Side-chain replacements in a minibinder against a YkgJ family protein

The target was the YkgJ family cysteine cluster protein from Caulobacterales.

Target sequence: MSNPCLKCPTQQSCCRELHGLKVNEDEFSRLFAGKSDHLTVVKKGKLYELSSHGKGPCPNWDGHCQAYGTRPMDCDLYPYTIGNVFEGKGEVYATYHSRTECPLSDELLGPREKAEALIYNFLKATYGETAKVTVRYDEGAARVYHLARRAMAKAQRVLTGDGSQ

Starting binder sequence: NMMEEFIAQQNPENAMIARVLNPMVKSELGRLGIDPSDALLIDIFRVILDQSISEQTQRRRVAQVARKHRLSRKEHRFHLTLALAVRLERQ

Predicted structure:
């Protein structure tokens, strides 16, 4: 299977800096255990959240993804991401929202229904086939994510001076 | 750590804004010559995230952060511009 990210115009920026990548125990053990010392790792329930905070790229990236074809669900989910996951009483409720920074989004993932199916199957695998899974798109989270990114871009342009303002 | 505890105390919208912006703020201040402490980052975000203050009060508090932490003119201007941009985008 070809890796479309090899032609990424931003040179795989989402691999070069992790921003809360969500993985389950299987994915963490397979791809990150023993090589995530530079990452901030936070476990929330059955999921790990991995962030670089400027301290280095995904450990599976060395100019391109070395784990392509076995990537975590959250990498396959781009341009979407899981927002919140709540569990209790045999139920799992998850939200997801869009990001804007992937220039290959039209090639990587189609309509929301495909993203919802990926998340649903991932949560069934993570929490067990008897778990009652609900997946919902979060319009509010998408709005917040996009506004924060636009605000930072504006502030960065002021620092670069002349043509940015 | 202090910054993670600060973020955990925020409402969901503020927490997400802080989580998205924090690594970029650290990177930008690093380019300007400082490795910000958690105390500086908390002071920066306390101003950025507070929706209850006027723009005039916000400008005053940005200036207070710059004085307290002895920030350069560029660091001060970055904080001010980011705070105003977040304010405008949230309206």
């Amino acid at each position: 299977m070809s890796n479309p990210c090899l032609k990424c115009p931003t040179q795989q920026s989402c691999c070069r800096e992790l921003h809360g990548l969500k993985v389950n125990e299987d994915e963490f053990s397979r791809l990150f255990a023993g090589k995530s010392d530079h990452l901030t790792v936070v476990k929330k329930g059955k999921l790990y959240e991995l962030s670089s905070h400027g301290k280095g790229p995904c450990p599976n990236w060395d100019g391109h993804c070395q784990a392509y074809g076995t990537r975590p669900m959250d990498c396959d989910l781009y341009p979407y991401t899981i927002g919140n996951v709540f569990e209790g009483k045999g139920e799992v409720y998850a939200t997801y929202h869009s990001r804007t920074e992937c220039p290959l989004s039209d090639e990587l993932l189609g309509p929301r229904e495909k993203a919802e199916a990926l998340i649903y199957n991932f949560l069934k695998a993570t929490y067990g086939e008897t778990a009652k899974v609900t997946v919902r798109y979060d319009e509010g989270a998408a709005r917040v994510y996009h506004l924060a990114r636009r605000a930072m871009a504006k502030a960065q342009r002021v620092l670069t001076g002349d043509g940015s303002q | 750590n202090m910054m993670e505890e600060f973020i955990a105390q925020q409402n969901p919208e503020n927490a997400m804004i802080a989580r998205v912006l924090n690594p970029m703020v650290k990177s930008e201040l690093g380019r300007l010559g400082i490795d910000p402490s958690d105390a500086l980052l908390i002071d920066i975000f306390r101003v950025i995230l507070d929706q209850s203050i006027s723009e005039q009060t916000q400008r005053r508090r940005v200036a207070q952060v710059a004085r307290k932490h002895r920030l350069s003119r560029k660091e001060h201007r970055f904080h001010l511009t980011l705070a105003l941009a977040v304010r405008l985008e949230r309206q």

All structures and binding effects described here were predicted by computation, and none was measured.

The first mutant changed the binder's L to H at position 21, and it scored far below the starting sequence. L21, in the binder's second helix, had rested against target A148 and M152, whereas the mutant could not be placed reliably on the target. A polar imidazole ring was probably a poor partner for these nonpolar side chains.

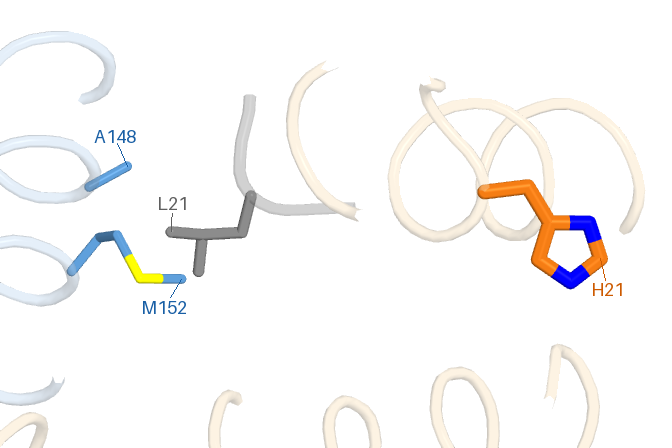
L to H at position 21 beside target A148 and M152, with the old side chain gray, the new one orange and target residues blue. The close-ups each come from a single predicted structure, whose polar contacts are dashed; the text follows the consensus of the predictions, so the two can differ.

The next mutant combined L to Y at position 21, L to K at position 32 and F to N at position 78. Its predicted binding was far weaker than that of the starting sequence, and no dependable complex emerged. Besides the contacts of L21, binder L32 had touched target L159, and F78 had covered target M152, A155 and L159. Each replacement brought a polar group to a hydrophobic contact, a plausible cause of the loss, although their effects could not be separated.

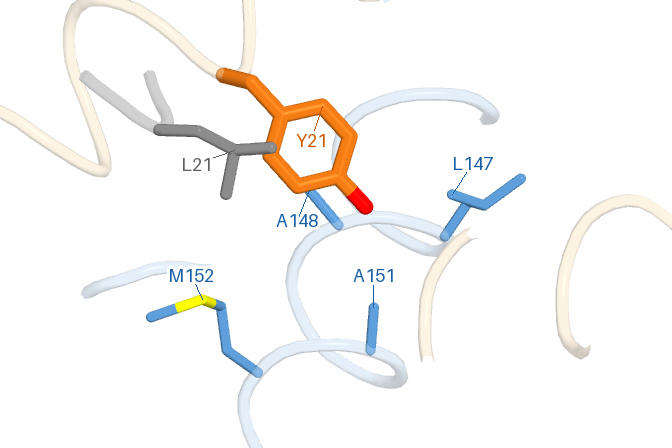
L to Y at position 21, with target L147, A148, A151 and M152.

With R to L at position 19, the binder was predicted to bind far more weakly than the starting sequence. R19 had made no consistent contact with the target, yet the mutant had no well-defined placement. The contacts did not explain this result.

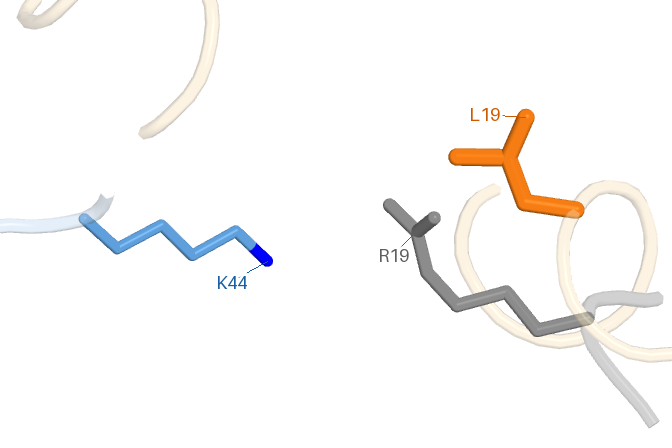
R to L at position 19, with target K44.

A mutant carrying M to E at position 16, V to I at position 25 and K to R at position 26 scored far above the starting sequence and became the parent sequence, the base for further replacements. E16 kept methionine's contacts with target A141 and V144 but not Y145. I25, like the valine, only grazed target M152. R26 lay against target H53, whereas the lysine had found no regular partner. Nearby, binder P23 and M24 met target H19, and binder S27 formed a hydrogen bond to it. Engaging these histidine-bearing target loops may have produced the gain, but no single replacement could be credited.

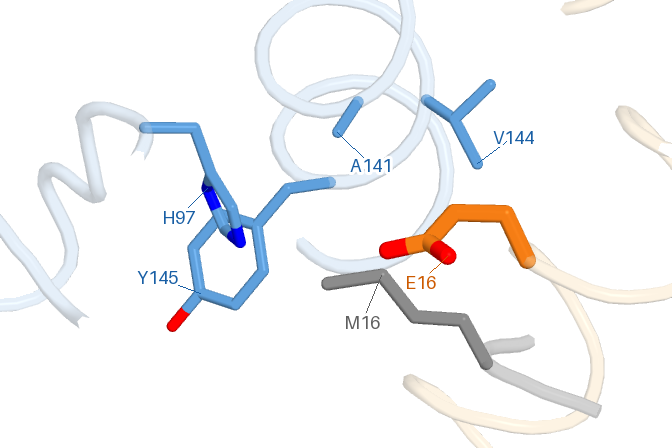
M to E at position 16, with target H97, A141, V144 and Y145.

Changing E to H at position 16, I to L at position 17 and R to P at position 31 made predicted binding weaker, so the parent sequence was kept. H16 still touched target A141 and V144, while L17 retained target V144 but lost L147. R31 had formed a salt bridge with target E17, and the proline lay against target G54 instead. Binder P23 and M24 also parted from target H19. The lost charge pair and proline's tendency to distort a helix were both possible causes.

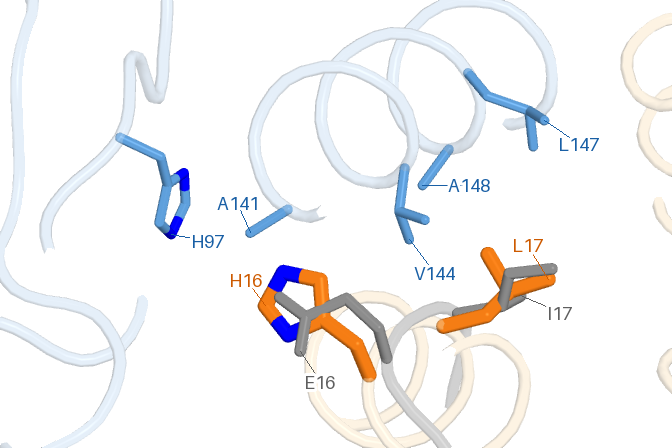
E to H at position 16 and I to L at position 17, with target A141, V144, L147 and A148.

The combination of P to E at position 23, I to V at position 25 and R to G at position 70 scored far below the parent sequence. P23 had contacted target H19, I25 had brushed target M152, and R70 had sat in a binder loop without a lasting target contact. The mutant's position on the target was uncertain, leaving the responsible replacement unidentified.

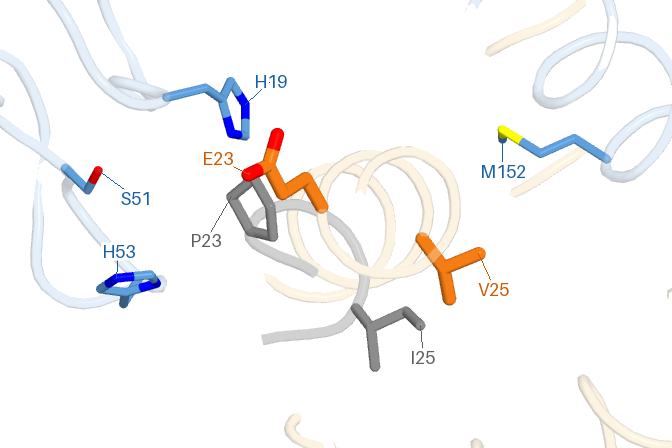
P to E at position 23 and I to V at position 25, with target H19, S51, H53 and M152.

Predicted binding was far weaker than that of the parent sequence after the replacement of I to R at position 25. The isoleucine had made only marginal contact with target M152, and the arginine mutant gave no trustworthy bound arrangement. Since both valine and isoleucine had appeared here in well-defined complexes, a long, charged side chain may have been hard to accommodate.

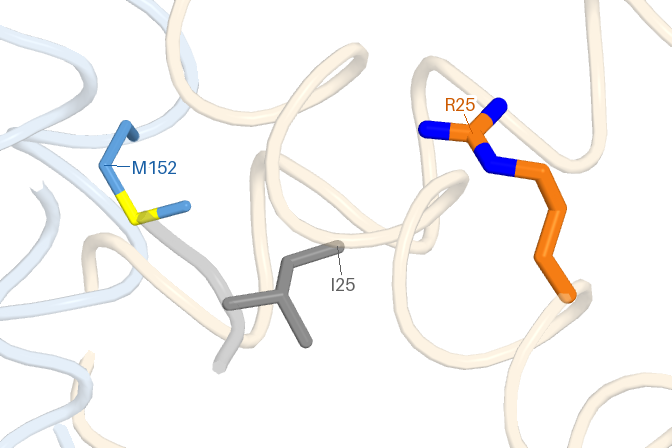
I to R at position 25, with target M152.

Another mutant joined E to K at position 28, R to H at position 77 and F to D at position 78, and was predicted to bind far more weakly than the parent sequence. E28 had hydrogen-bonded to target Q156 and touched L159, whereas K28 lay against target M152. H77 lost the arginine's faint contacts with target V158 and Q165. Of the target patch under F78, formed by M152, A155 and L159, aspartate reached only L159. A small charged group probably covered this nonpolar surface poorly, though the other replacements could also have contributed.

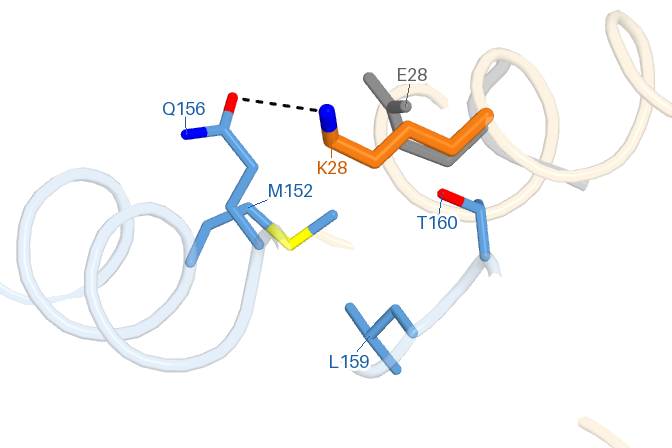
E to K at position 28, with target M152, Q156, L159 and T160.

The mutant with S to V at position 27 scored below the parent sequence. Serine had hydrogen-bonded to target E17 and H19 and rested against H53, while valine, which has no hydroxyl, made no persistent target contact. The salt bridge from binder R31 to target E17 disappeared too, suggesting that the serine helped hold this polar region together.

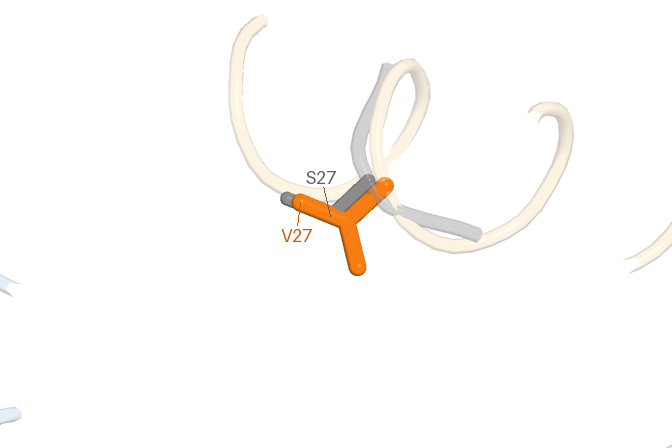
S to V at position 27 of the binder.

A change of R to L at position 26 left predicted binding far weaker than that of the parent sequence. Arginine had lain against target H53, and the leucine mutant could not be positioned with any certainty. The reach and flat guanidinium group of arginine may have suited the histidine ring better than either leucine or the original lysine.

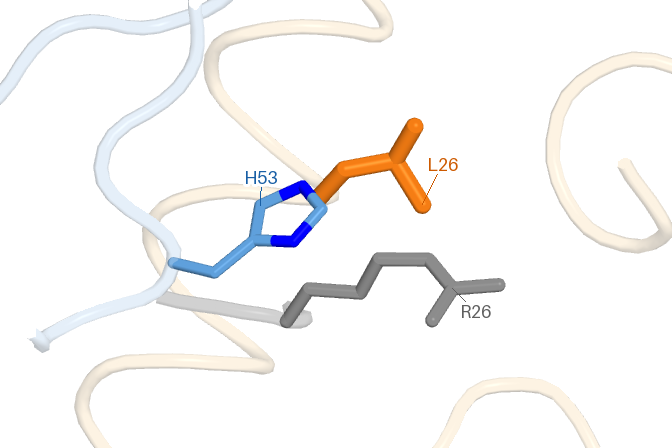
R to L at position 26, with target H53.

The replacement of R to S at position 19 scored far below the parent sequence. In that background R19 just reached target N84, and serine had no regular partner. Elsewhere, binder E13 lost a salt bridge with target R143, and binder E28 lost its hydrogen bond to target Q156. Together with the leucine result, this suggested an indirect role for R19 that its own slight contact did not reveal.

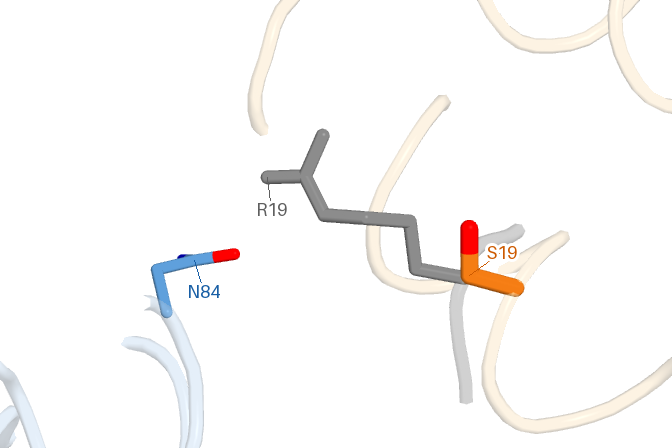
R to S at position 19, with target N84.

With T to S at position 81, the mutant was predicted to bind far more weakly than the parent sequence. T81, in the binder's fifth helix, had fitted against target K154, A155 and V158. In the mutant the binder shifted, placing S81 against target V144 and breaking the hydrogen bond between binder S27 and target H19. Serine keeps threonine's hydroxyl but lacks its methyl group, so that small nonpolar group probably helped to seat the helix.

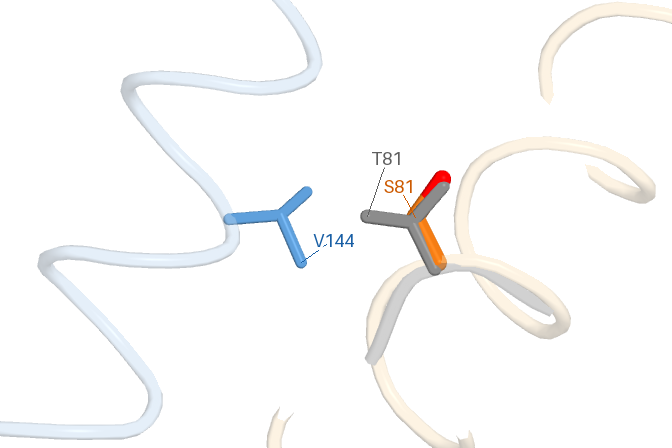
T to S at position 81, with target V144.

The replacement of L to V at position 82 gave far weaker predicted binding than the parent sequence. Leucine had nestled against target A151, M152 and A155, while valine only skimmed M152 and A155. Binder K74 also lost contact with target L159. Hydrophobic character alone was apparently insufficient, as the side chain also needed the length to reach the small target alanines.

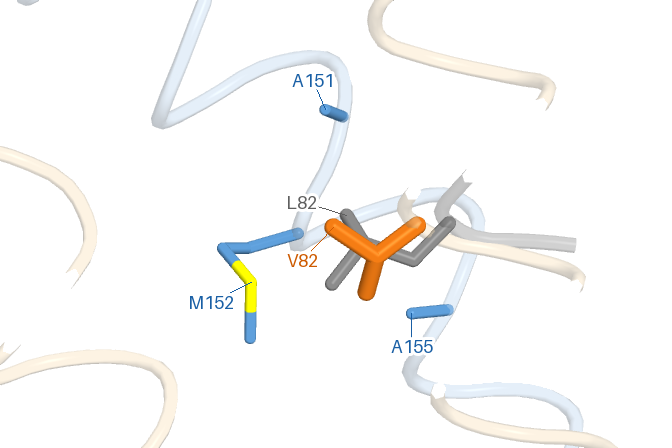
L to V at position 82, with target A151, M152 and A155.

A mutant with V to L at position 20 scored below the parent sequence. Leucine kept valine's contacts with target Y145 and A148 and added V144, and binder L32 gained contact with target L159. The added contacts did not explain the decline, although the larger side chain may have fitted less comfortably.

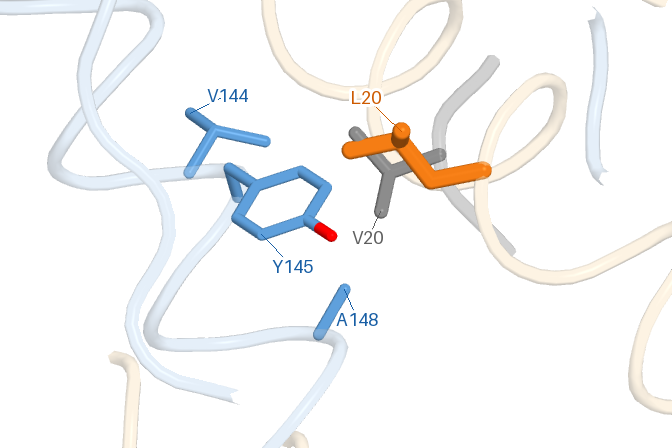
V to L at position 20, with target V144, Y145 and A148.

Carrying P to E at position 23 alone, the next mutant was predicted to bind more tightly and became the new parent sequence. Glutamate preserved the contact with target H19 and added hydrogen bonds to target S51 and H53, which proline's side chain could not make. Binder M24, E28 and L29 gained contacts with target Y145, M152 and L159, respectively, while some others lapsed, including that of binder L21 with target M152. The new hydrogen bonds, and perhaps a more regular helix, offered a likely explanation. The earlier loss in a mutant containing E23 therefore seemed to depend on the accompanying replacements at positions 25 or 70.

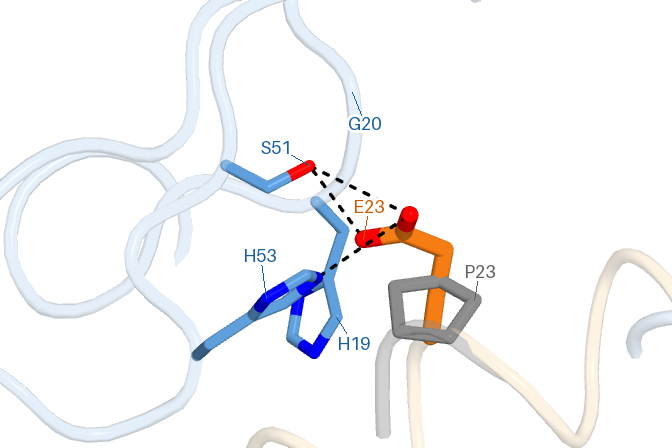
P to E at position 23, with target H19, G20, S51 and H53.

Combining E to Q at position 23, L to V at position 49 and R to P at position 73 left predicted binding about the same, and the parent sequence was retained. Glutamine kept the contact with target H19 and the hydrogen bond to S51, but not the bond to H53. Binder positions 49 and 73 had no sustained target contact before or after. A negative charge at position 23 thus appeared dispensable, unless the other replacements masked its loss.

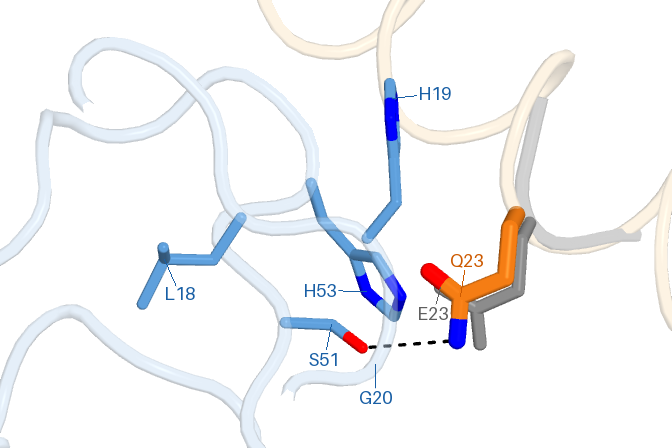
E to Q at position 23, with target H19, S51 and H53.

The mutant with S to Y at position 27 scored far below the parent sequence. Tyrosine lay against target E17 and H19 without serine's hydrogen bonds to them, and binder R31 lost its salt bridge with target E17. As with valine, the polar network was broken, here probably because the bulky ring held its hydroxyl too far from the backbone.

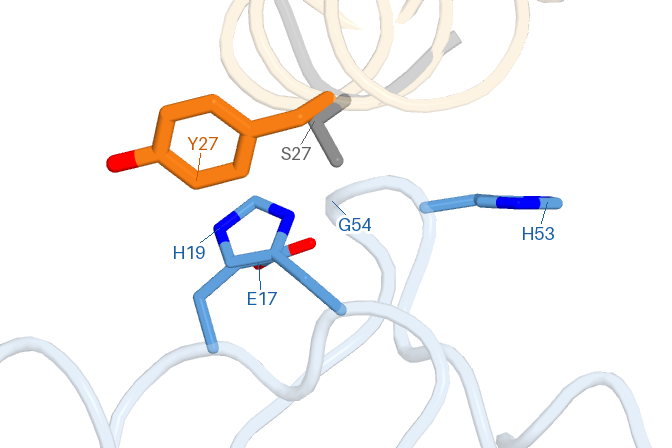
S to Y at position 27, with target E17, H19, H53 and G54.

The best design overall carried M to E at position 16, P to E at position 23, V to I at position 25 and K to R at position 26. It scored far above the starting sequence, and its interface was predicted with confidence.

Final binder sequence: NMMEEFIAQQNPENAEIARVLNEMIRSELGRLGIDPSDALLIDIFRVILDQSISEQTQRRRVAQVARKHRLSRKEHRFHLTLALAVRLERQ

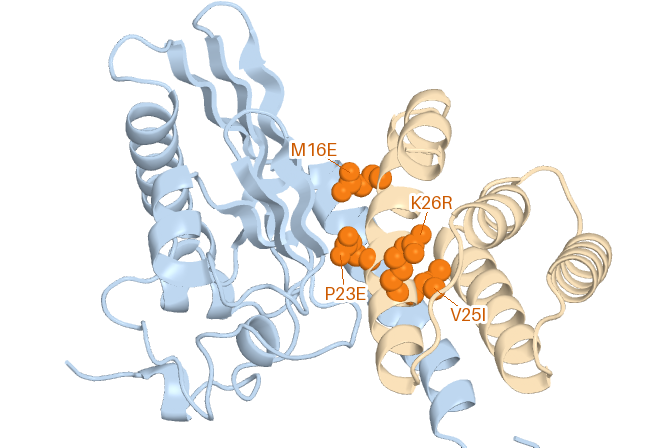
The whole final complex, with the target pale blue, the binder pale orange and side chains that differ from the start as orange spheres.

The predictions favored a binder that covered the target helix from A141 to L159 with closely fitted, largely nonpolar side chains. Binder V20, L21 and M24 supplied these from the second helix, and F78, T81 and L82 from the fifth, with binder E89 pairing with target R150. Size mattered in both directions, since valine was preferred to leucine at position 20, leucine to valine at 82, and threonine to serine at 81.

Around target E17, H19, S51 and H53, the predictions favored polar partners: glutamate or perhaps glutamine at binder position 23, arginine at 26, a small hydrogen-bonding serine at 27 and, less directly supported, arginine at 31 for its salt bridge. They argued against polar replacements in the hydrophobic patch, arginine at position 25, nonpolar or bulky replacements for S27, and the loss of R19, even though that binder residue hardly met the target.